Q: The target is a cupin domain-containing protein from Pseudomonas.

Target sequence: ILQEKPTQIVYKANELIDISDGAVTMKLVGRAHPSRAIAFLNEIYPPGADTGEEMLTHEGEETGILVEGRLELVVGMETFILEAGDSYYFESTKPHRFRNPFDAPARLISAATPANF

Starting minibinder sequence: QSLLKRLVLRIIESFAESVESFLFKRVFKKIARNFRKRYDSMSEEEALRVLEHVERIFEEYEELRRLRQ

Here is the predicted structure of the unmutated complex.
Amino acid sequence: ILQEKPTQIVYKANELIDISDGAVTMKLVGRAHPSRAIAFLNEIYPPGADTGEEMLTHEGEETGILVEGRLELVVGMETFILEAGDSYYFESTKPHRFRNPFDAPARLISAATPANF
Amino acid sequence: QSLLKRLVLRIIESFAESVESFLFKRVFKKIARNFRKRYDSMSEEEALRVLEHVERIFEEYEELRRLRQ
């Protein structure tokens, strides 16, 4: 407790912080760094999973790439279907929501700034 | 009408109200909603596992905030 750990650069898969919400698996990369600006997540949306009933809105920007499956993204009043390889970038103050209405899991690698801890 | 399940739900809701992070607040809110949806079918053992997970998330949140300061 009297000494800060050295800054860790590489994180193994089992070292990510599990903040899963019971529907979406969410693993957060890393621990806080003094200059940390980015929240970086490895997310899995099983069939039927979503970010919730309410549209999300918060300060900042977010971006991500879908690496597996398909995922519905709503930003503002627009709806998009992401497929594997697709990416997005938007200001997080726009209302937004992710949902997997499909029959296979989706994996999303996402980043948001600022890192609002 | 499990007293334990009611207590667990209240604790989850309290975390959702108290954290300032949009990410962690969203997480706790979602856990609370899922808990409510499954309330009648959930065993007390499952409720305790949810509580353990929620407490661990809160500890991670507090540690991340401490390190950032």

A: Every structure and every effect on binding here is a computer model's prediction, not a measurement.

Q: What does H53N/E63W, in the binder's third helix, do?

A: Predicted binding is improved. H53 lay against target D18 and hydrogen-bonded to the backbone of target S20, whereas N53 only grazes S20. Binder R56 now engages D18, perhaps using the freed space, and binder L23 reaches target L41. E63 had no lasting contact, but W63 leans on target R31 and hydrogen-bonds to its backbone. Either substitution could be responsible, and both carry forward.

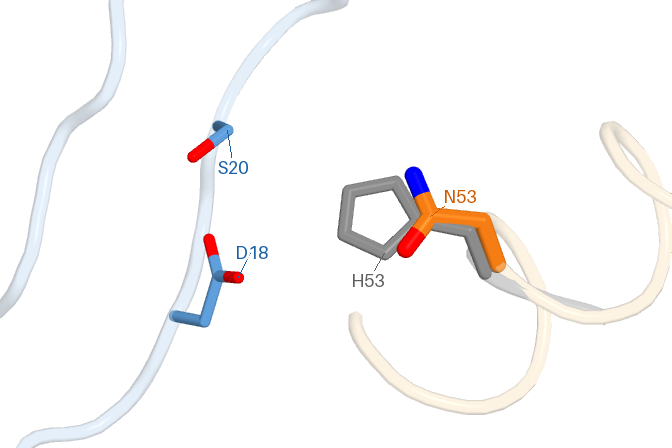
H53N beside target D18 and S20, with the old side chain gray, the new one orange and target residues blue. Only one of the repeated predictions is pictured each time, with dashes for its possible hydrogen bonds; the discussion ignores those that don't recur across predictions.

Q: How does L23V/L64V, in the second and third helices, compare with the best design so far?

A: Predicted binding is much weaker. L23 rested on target I19 and L41, and L64 on target I17 and F117. The mutant cannot be placed reliably on the target. Valine is shorter than leucine and less suited to helices, so lost reach or poorer folding may be to blame. Both leucines stay.

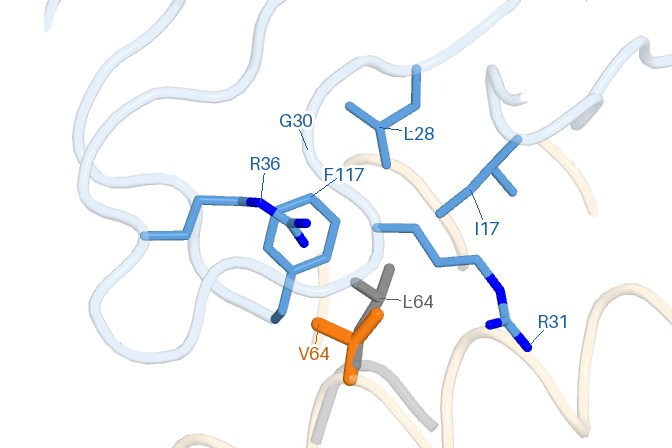
L64V among target I17, L28, R31 and F117.

Q: And E20W/K30I/N53A/L64F, spread over a loop and those two helices?

A: This sharply reduces predicted binding, and no dependable complex emerges. E20 and N53 only brushed the target, while L64 had nonpolar partners. K30 formed salt bridges with target D21 and D50 and a hydrogen bond to the D50 backbone, which an isoleucine side chain cannot supply. That is a plausible cause, though the other substitutions may contribute. None is kept.

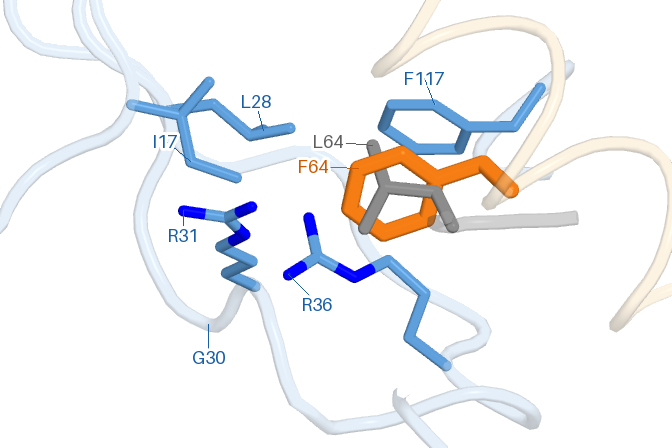
L64F near target I17, L28, R31 and F117.

Q: What about I31E alone, in the second helix?

A: Predicted binding is far weaker, so I31 stays. The isoleucine sat against target D21, and glutamate would put a negative charge beside that aspartate. Repulsion is a likely explanation, although the mutant's position is too uncertain to show it.

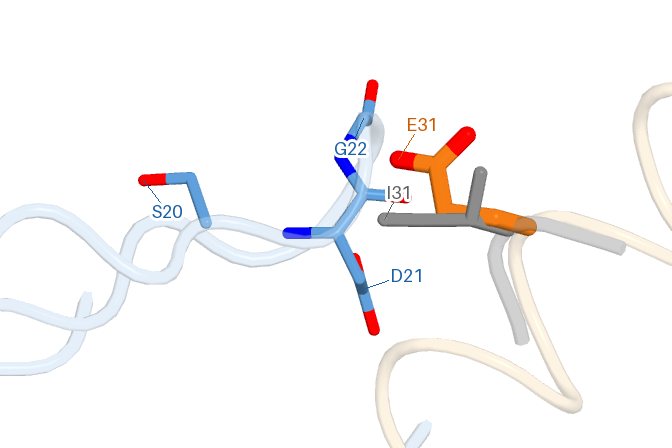
I31E next to target S20, D21 and G22.

Q: What happens with F22L/I31Y, in the same helix?

A: Predicted binding is greatly reduced, and the pair is dropped. F22 touched target L56 and H58, and I31 touched target D21. Leucine may cover less than the ring did, or tyrosine may crowd the D21 loop. Without a trustworthy model of the complex, both remain guesses.

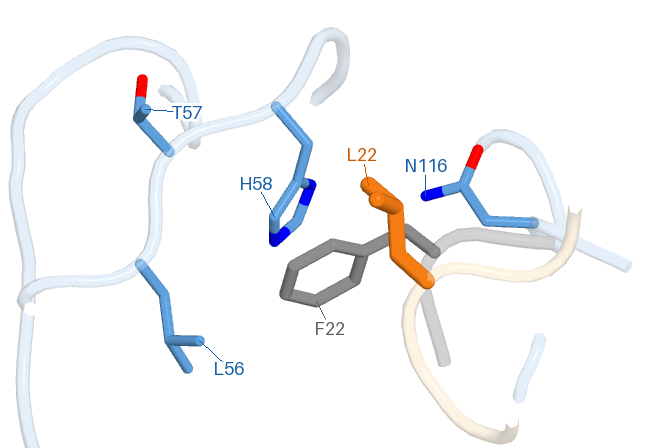
F22L with target L56, H58 and N116.

Q: How does V27P/K30R/I31K/R56Y fare, mostly in the second helix?

A: It has much weaker predicted binding and is set aside. V27, K30 and I31 all met target D21, while R56 held target D18 from the third helix. The new contacts cannot be established. Proline tends to break helices, which makes it a suspect, but its effect is not separable from the others.

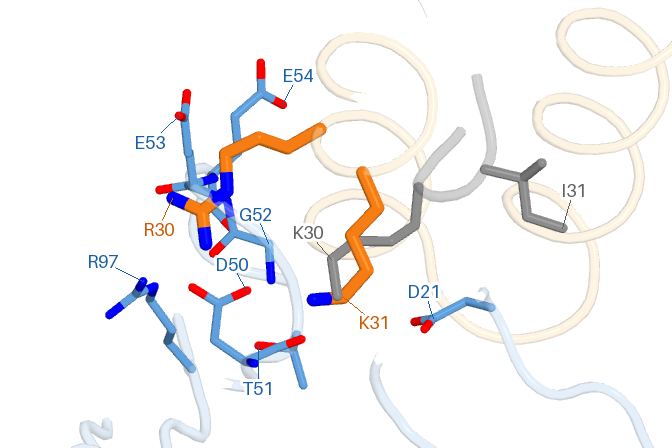
K30R and I31K, laid onto the earlier design's pose, near target D21, D50 and G52.

Q: And E20Y/F22V/F24M, where the loop enters the second helix?

A: Predicted binding falls steeply, with no convincing arrangement on the target. E20 scarcely met target N116, but F22 covered target L56 and H58, and F24 lay against target I19 and F117. Removing both rings probably sacrifices useful packing. The best design so far stands.

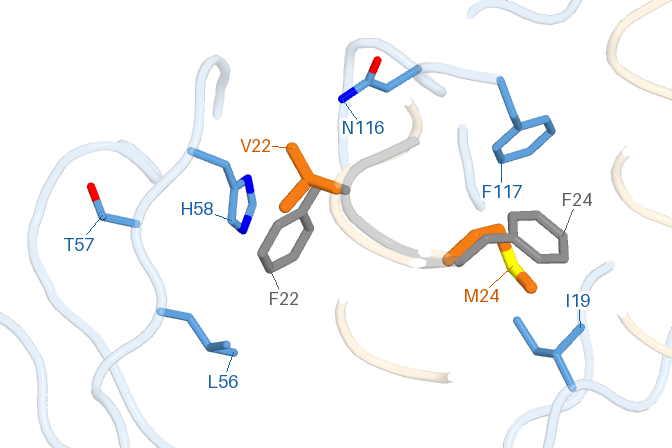
F24M and F22V, overlaid on the earlier design's pose, with target I19, L56, H58 and F117.

Q: What does S21N/L23M do in that same stretch?

A: It reduces predicted binding and is not retained. N21 hydrogen-bonds to the target backbone at A115, where S21 used N116. M23 keeps leucine's partners, target I19 and L41, and adds L28, A39 and F117. However, binder I57 loses target I19, and binder Y61 loses target F117. The local gains may come at the expense of the third helix's fit.

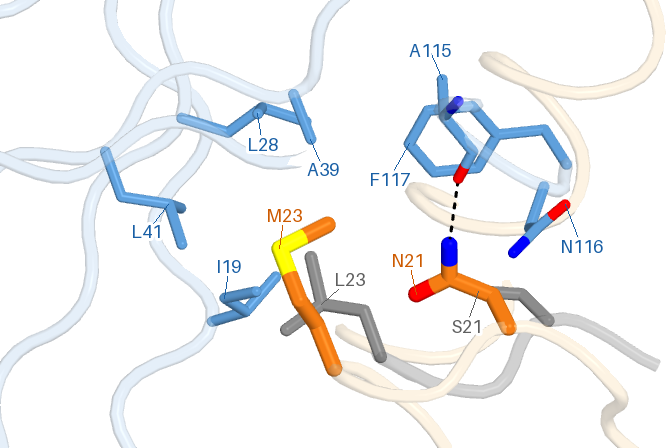
L23M and S21N among target I19, L28, L41, A115, N116 and F117.

Q: What about E60Q, in the third helix?

A: Predicted binding is weaker. Glutamine still rests on target I17 but gives up glutamate's salt bridge to target R31, and binder Y61 leaves target F117. Because the two side chains are nearly the same size, the result suggests that the negative charge matters. E60 stays.

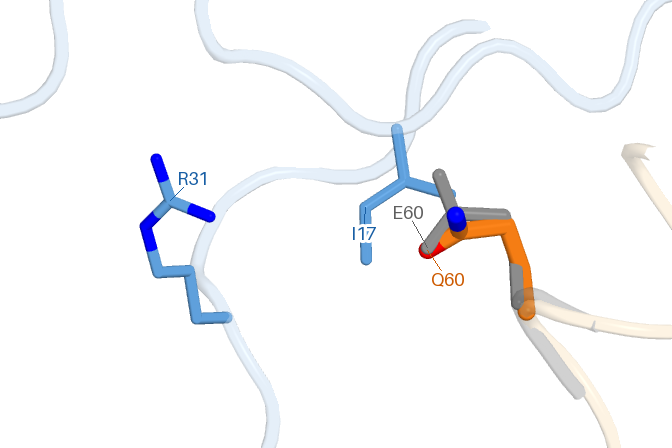
E60Q beside target I17 and R31.

Q: And F22W, at the start of the second helix?

A: Predicted binding is stronger, making this the best design so far. Phenylalanine contacted target L56 and H58, while tryptophan contacts H58 and N116. Its larger ring system may better span the gap between these two target loops. As the only substitution, it gets the credit.

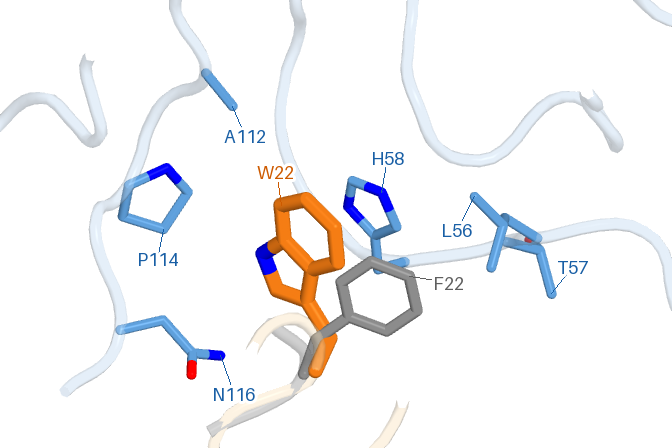
F22W with target L56, H58, A112 and N116.

Q: Building on that, how does I31V/R56K/I57L do, across the second and third helices?

A: Predicted binding is reduced, so these are discarded. V31 still meets target D21 and L57 still meets target I19, but K56 lacks arginine's packing and backbone hydrogen bond at target D18. Binder L23 also shifts from target I19 to M26 and F117, and binder Y61 loses F117. Releasing D18 may be the cost, suggesting that equal charge does not make lysine a stand-in for arginine.

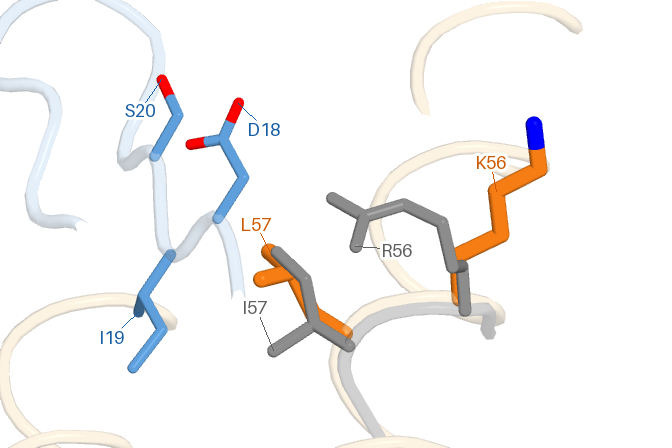
I57L and R56K along target D18, I19 and S20.

Q: What comes of K30R/I31M/W63E, in the same helices?

A: Together they improve predicted binding, and all carry forward. R30 keeps the salt bridge to target D21, reaches V24, and hydrogen-bonds to the backbone of T51 instead of D50. Binder R33 takes over the salt bridge to target D50, leaving E53 and approaching the like-charged R97. M31 remains on target D21, and binder V27 moves from D21 to target M26. Restoring E63 removes the hydrogen bond to target R31, so that bond appears dispensable here. The rearranged charge pairs may explain the gain.

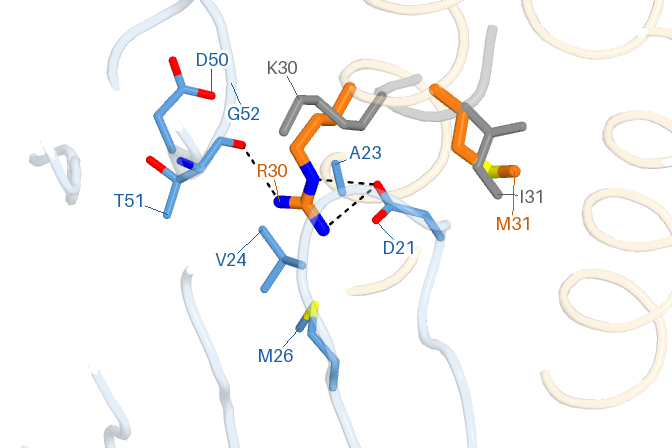
K30R and I31M near target D21, V24, D50 and T51.

Q: And W22Y/F24L/R26M/I57L, mainly in the second helix?

A: Predicted binding is far weaker, and the mutant is rejected. Y22 keeps target H58 but loses A112, which W22 touches in the best design so far. L24 keeps target F117 but loses I19. M26 stays on target L56 without arginine's salt bridge to E43, while L57 preserves the contact with target I19. Smaller side chains and a missing charge may add up, despite a new hydrogen bond from binder R68 to the target F117 backbone.

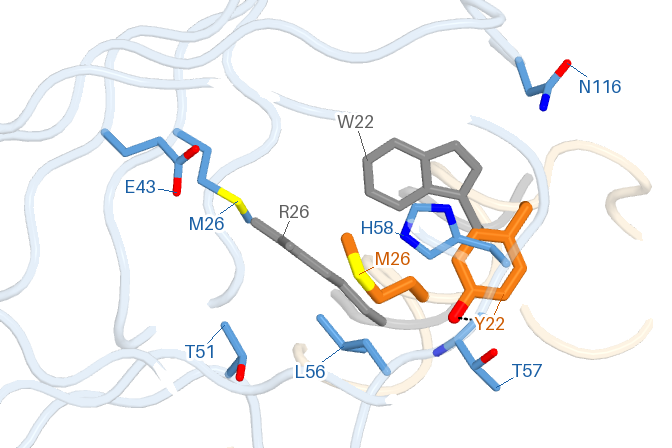
W22Y and R26M with target E43, L56 and H58.

Q: What about V27I/V54A/R65K/L67H, mainly in the third helix?

A: This mutant shows stronger predicted binding and becomes the best design so far. I27 retains target M26 and adds I19, plausibly filling nonpolar space. Position 54 makes no lasting contact either way, K65 gives up arginine's hold on target F117, and H67 rests on target A32 as leucine did. Binder W22 gains target N116 and binder L64 gains target L28. Several polar contacts disappear, including binder R26's salt bridge to target E43, so better packing may outweigh them.

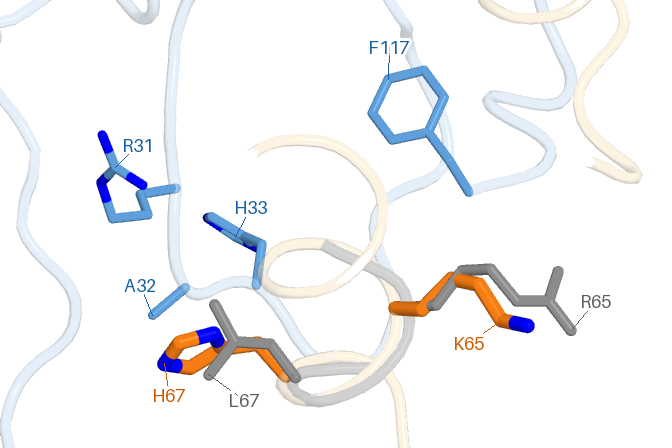
L67H and R65K near target R31, A32, H33 and F117.

Q: What does I27Y do, in the middle of the second helix?

A: It greatly weakens predicted binding, so I27 stays. Tyrosine keeps target I19 but leaves M26 for S20 and D21. Binder W22, K29 and R30 lose target A112, E54 and V24, respectively, although R30 gains a salt bridge to target D50. The ring may be too bulky for this spot and displace the helix.

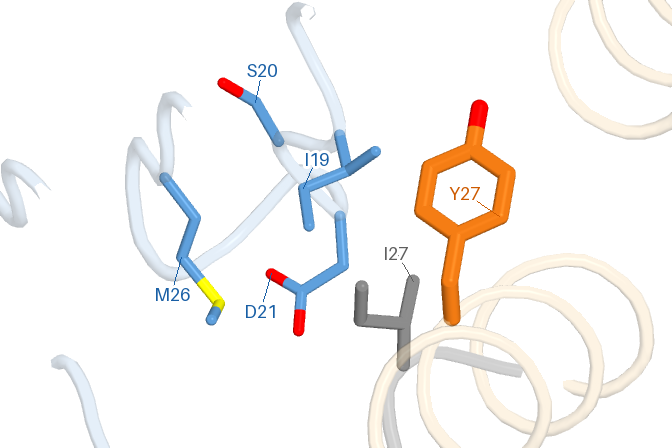
I27Y among target I19, S20, D21 and M26.

Q: And M31H/H67F, in the second and third helices?

A: Predicted binding is much reduced, and neither is adopted. H31 still touches target D21 and F67 still touches target A32, so the local contacts do not explain it. Elsewhere, binder R56, I57 and L64 lose packing against target D18, D21 and L28, respectively, while binder R26 regains target E43. The third helix may sit less well.

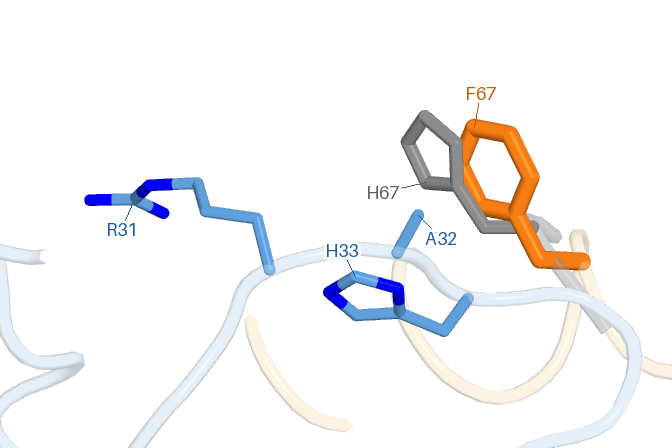
H67F beside target R31, A32 and H33.

Q: Which design is best overall?

A: It carries F22W/V27I/K30R/I31M/H53N/V54A/R65K/L67H. Its predicted binding is far stronger than the starting design's, and its interface is modelled with confidence.

Final sequence: QSLLKRLVLRIIESFAESVESWLFKRIFKRMARNFRKRYDSMSEEEALRVLENAERIFEEYEELKRHRQ

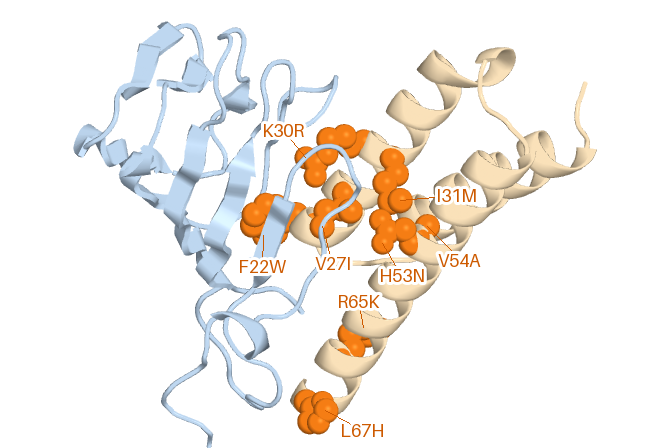
The whole final complex, with the target pale blue, the binder pale orange and side chains that differ from the start as orange spheres.

Q: What does this target want from a binder?

A: The predictions favor a closely fitted nonpolar center. Binder L23, F24, I27, I57 and L64 cover target I17, I19, M26, L28, L41 and F117. Binder position 22 suits a large aromatic, with tryptophan against target H58, A112 and N116, while position 27 suits a branched aliphatic side chain.

Around that center, they favor complementary polar groups: binder R30 and R33 facing target D21 and D50, binder E60 paired with target R31, and binder R56 on the target D18 backbone. At binder position 31, the favored designs carry methionine or isoleucine.

Single substitutions argue against glutamate at binder position 31, tyrosine at 27 and removing the charge at 60. Combined mutants warn, less specifically, against proline in the second helix, losing the positive charge at 30, and shrinking the side chains at 22, 23, 24 or 64.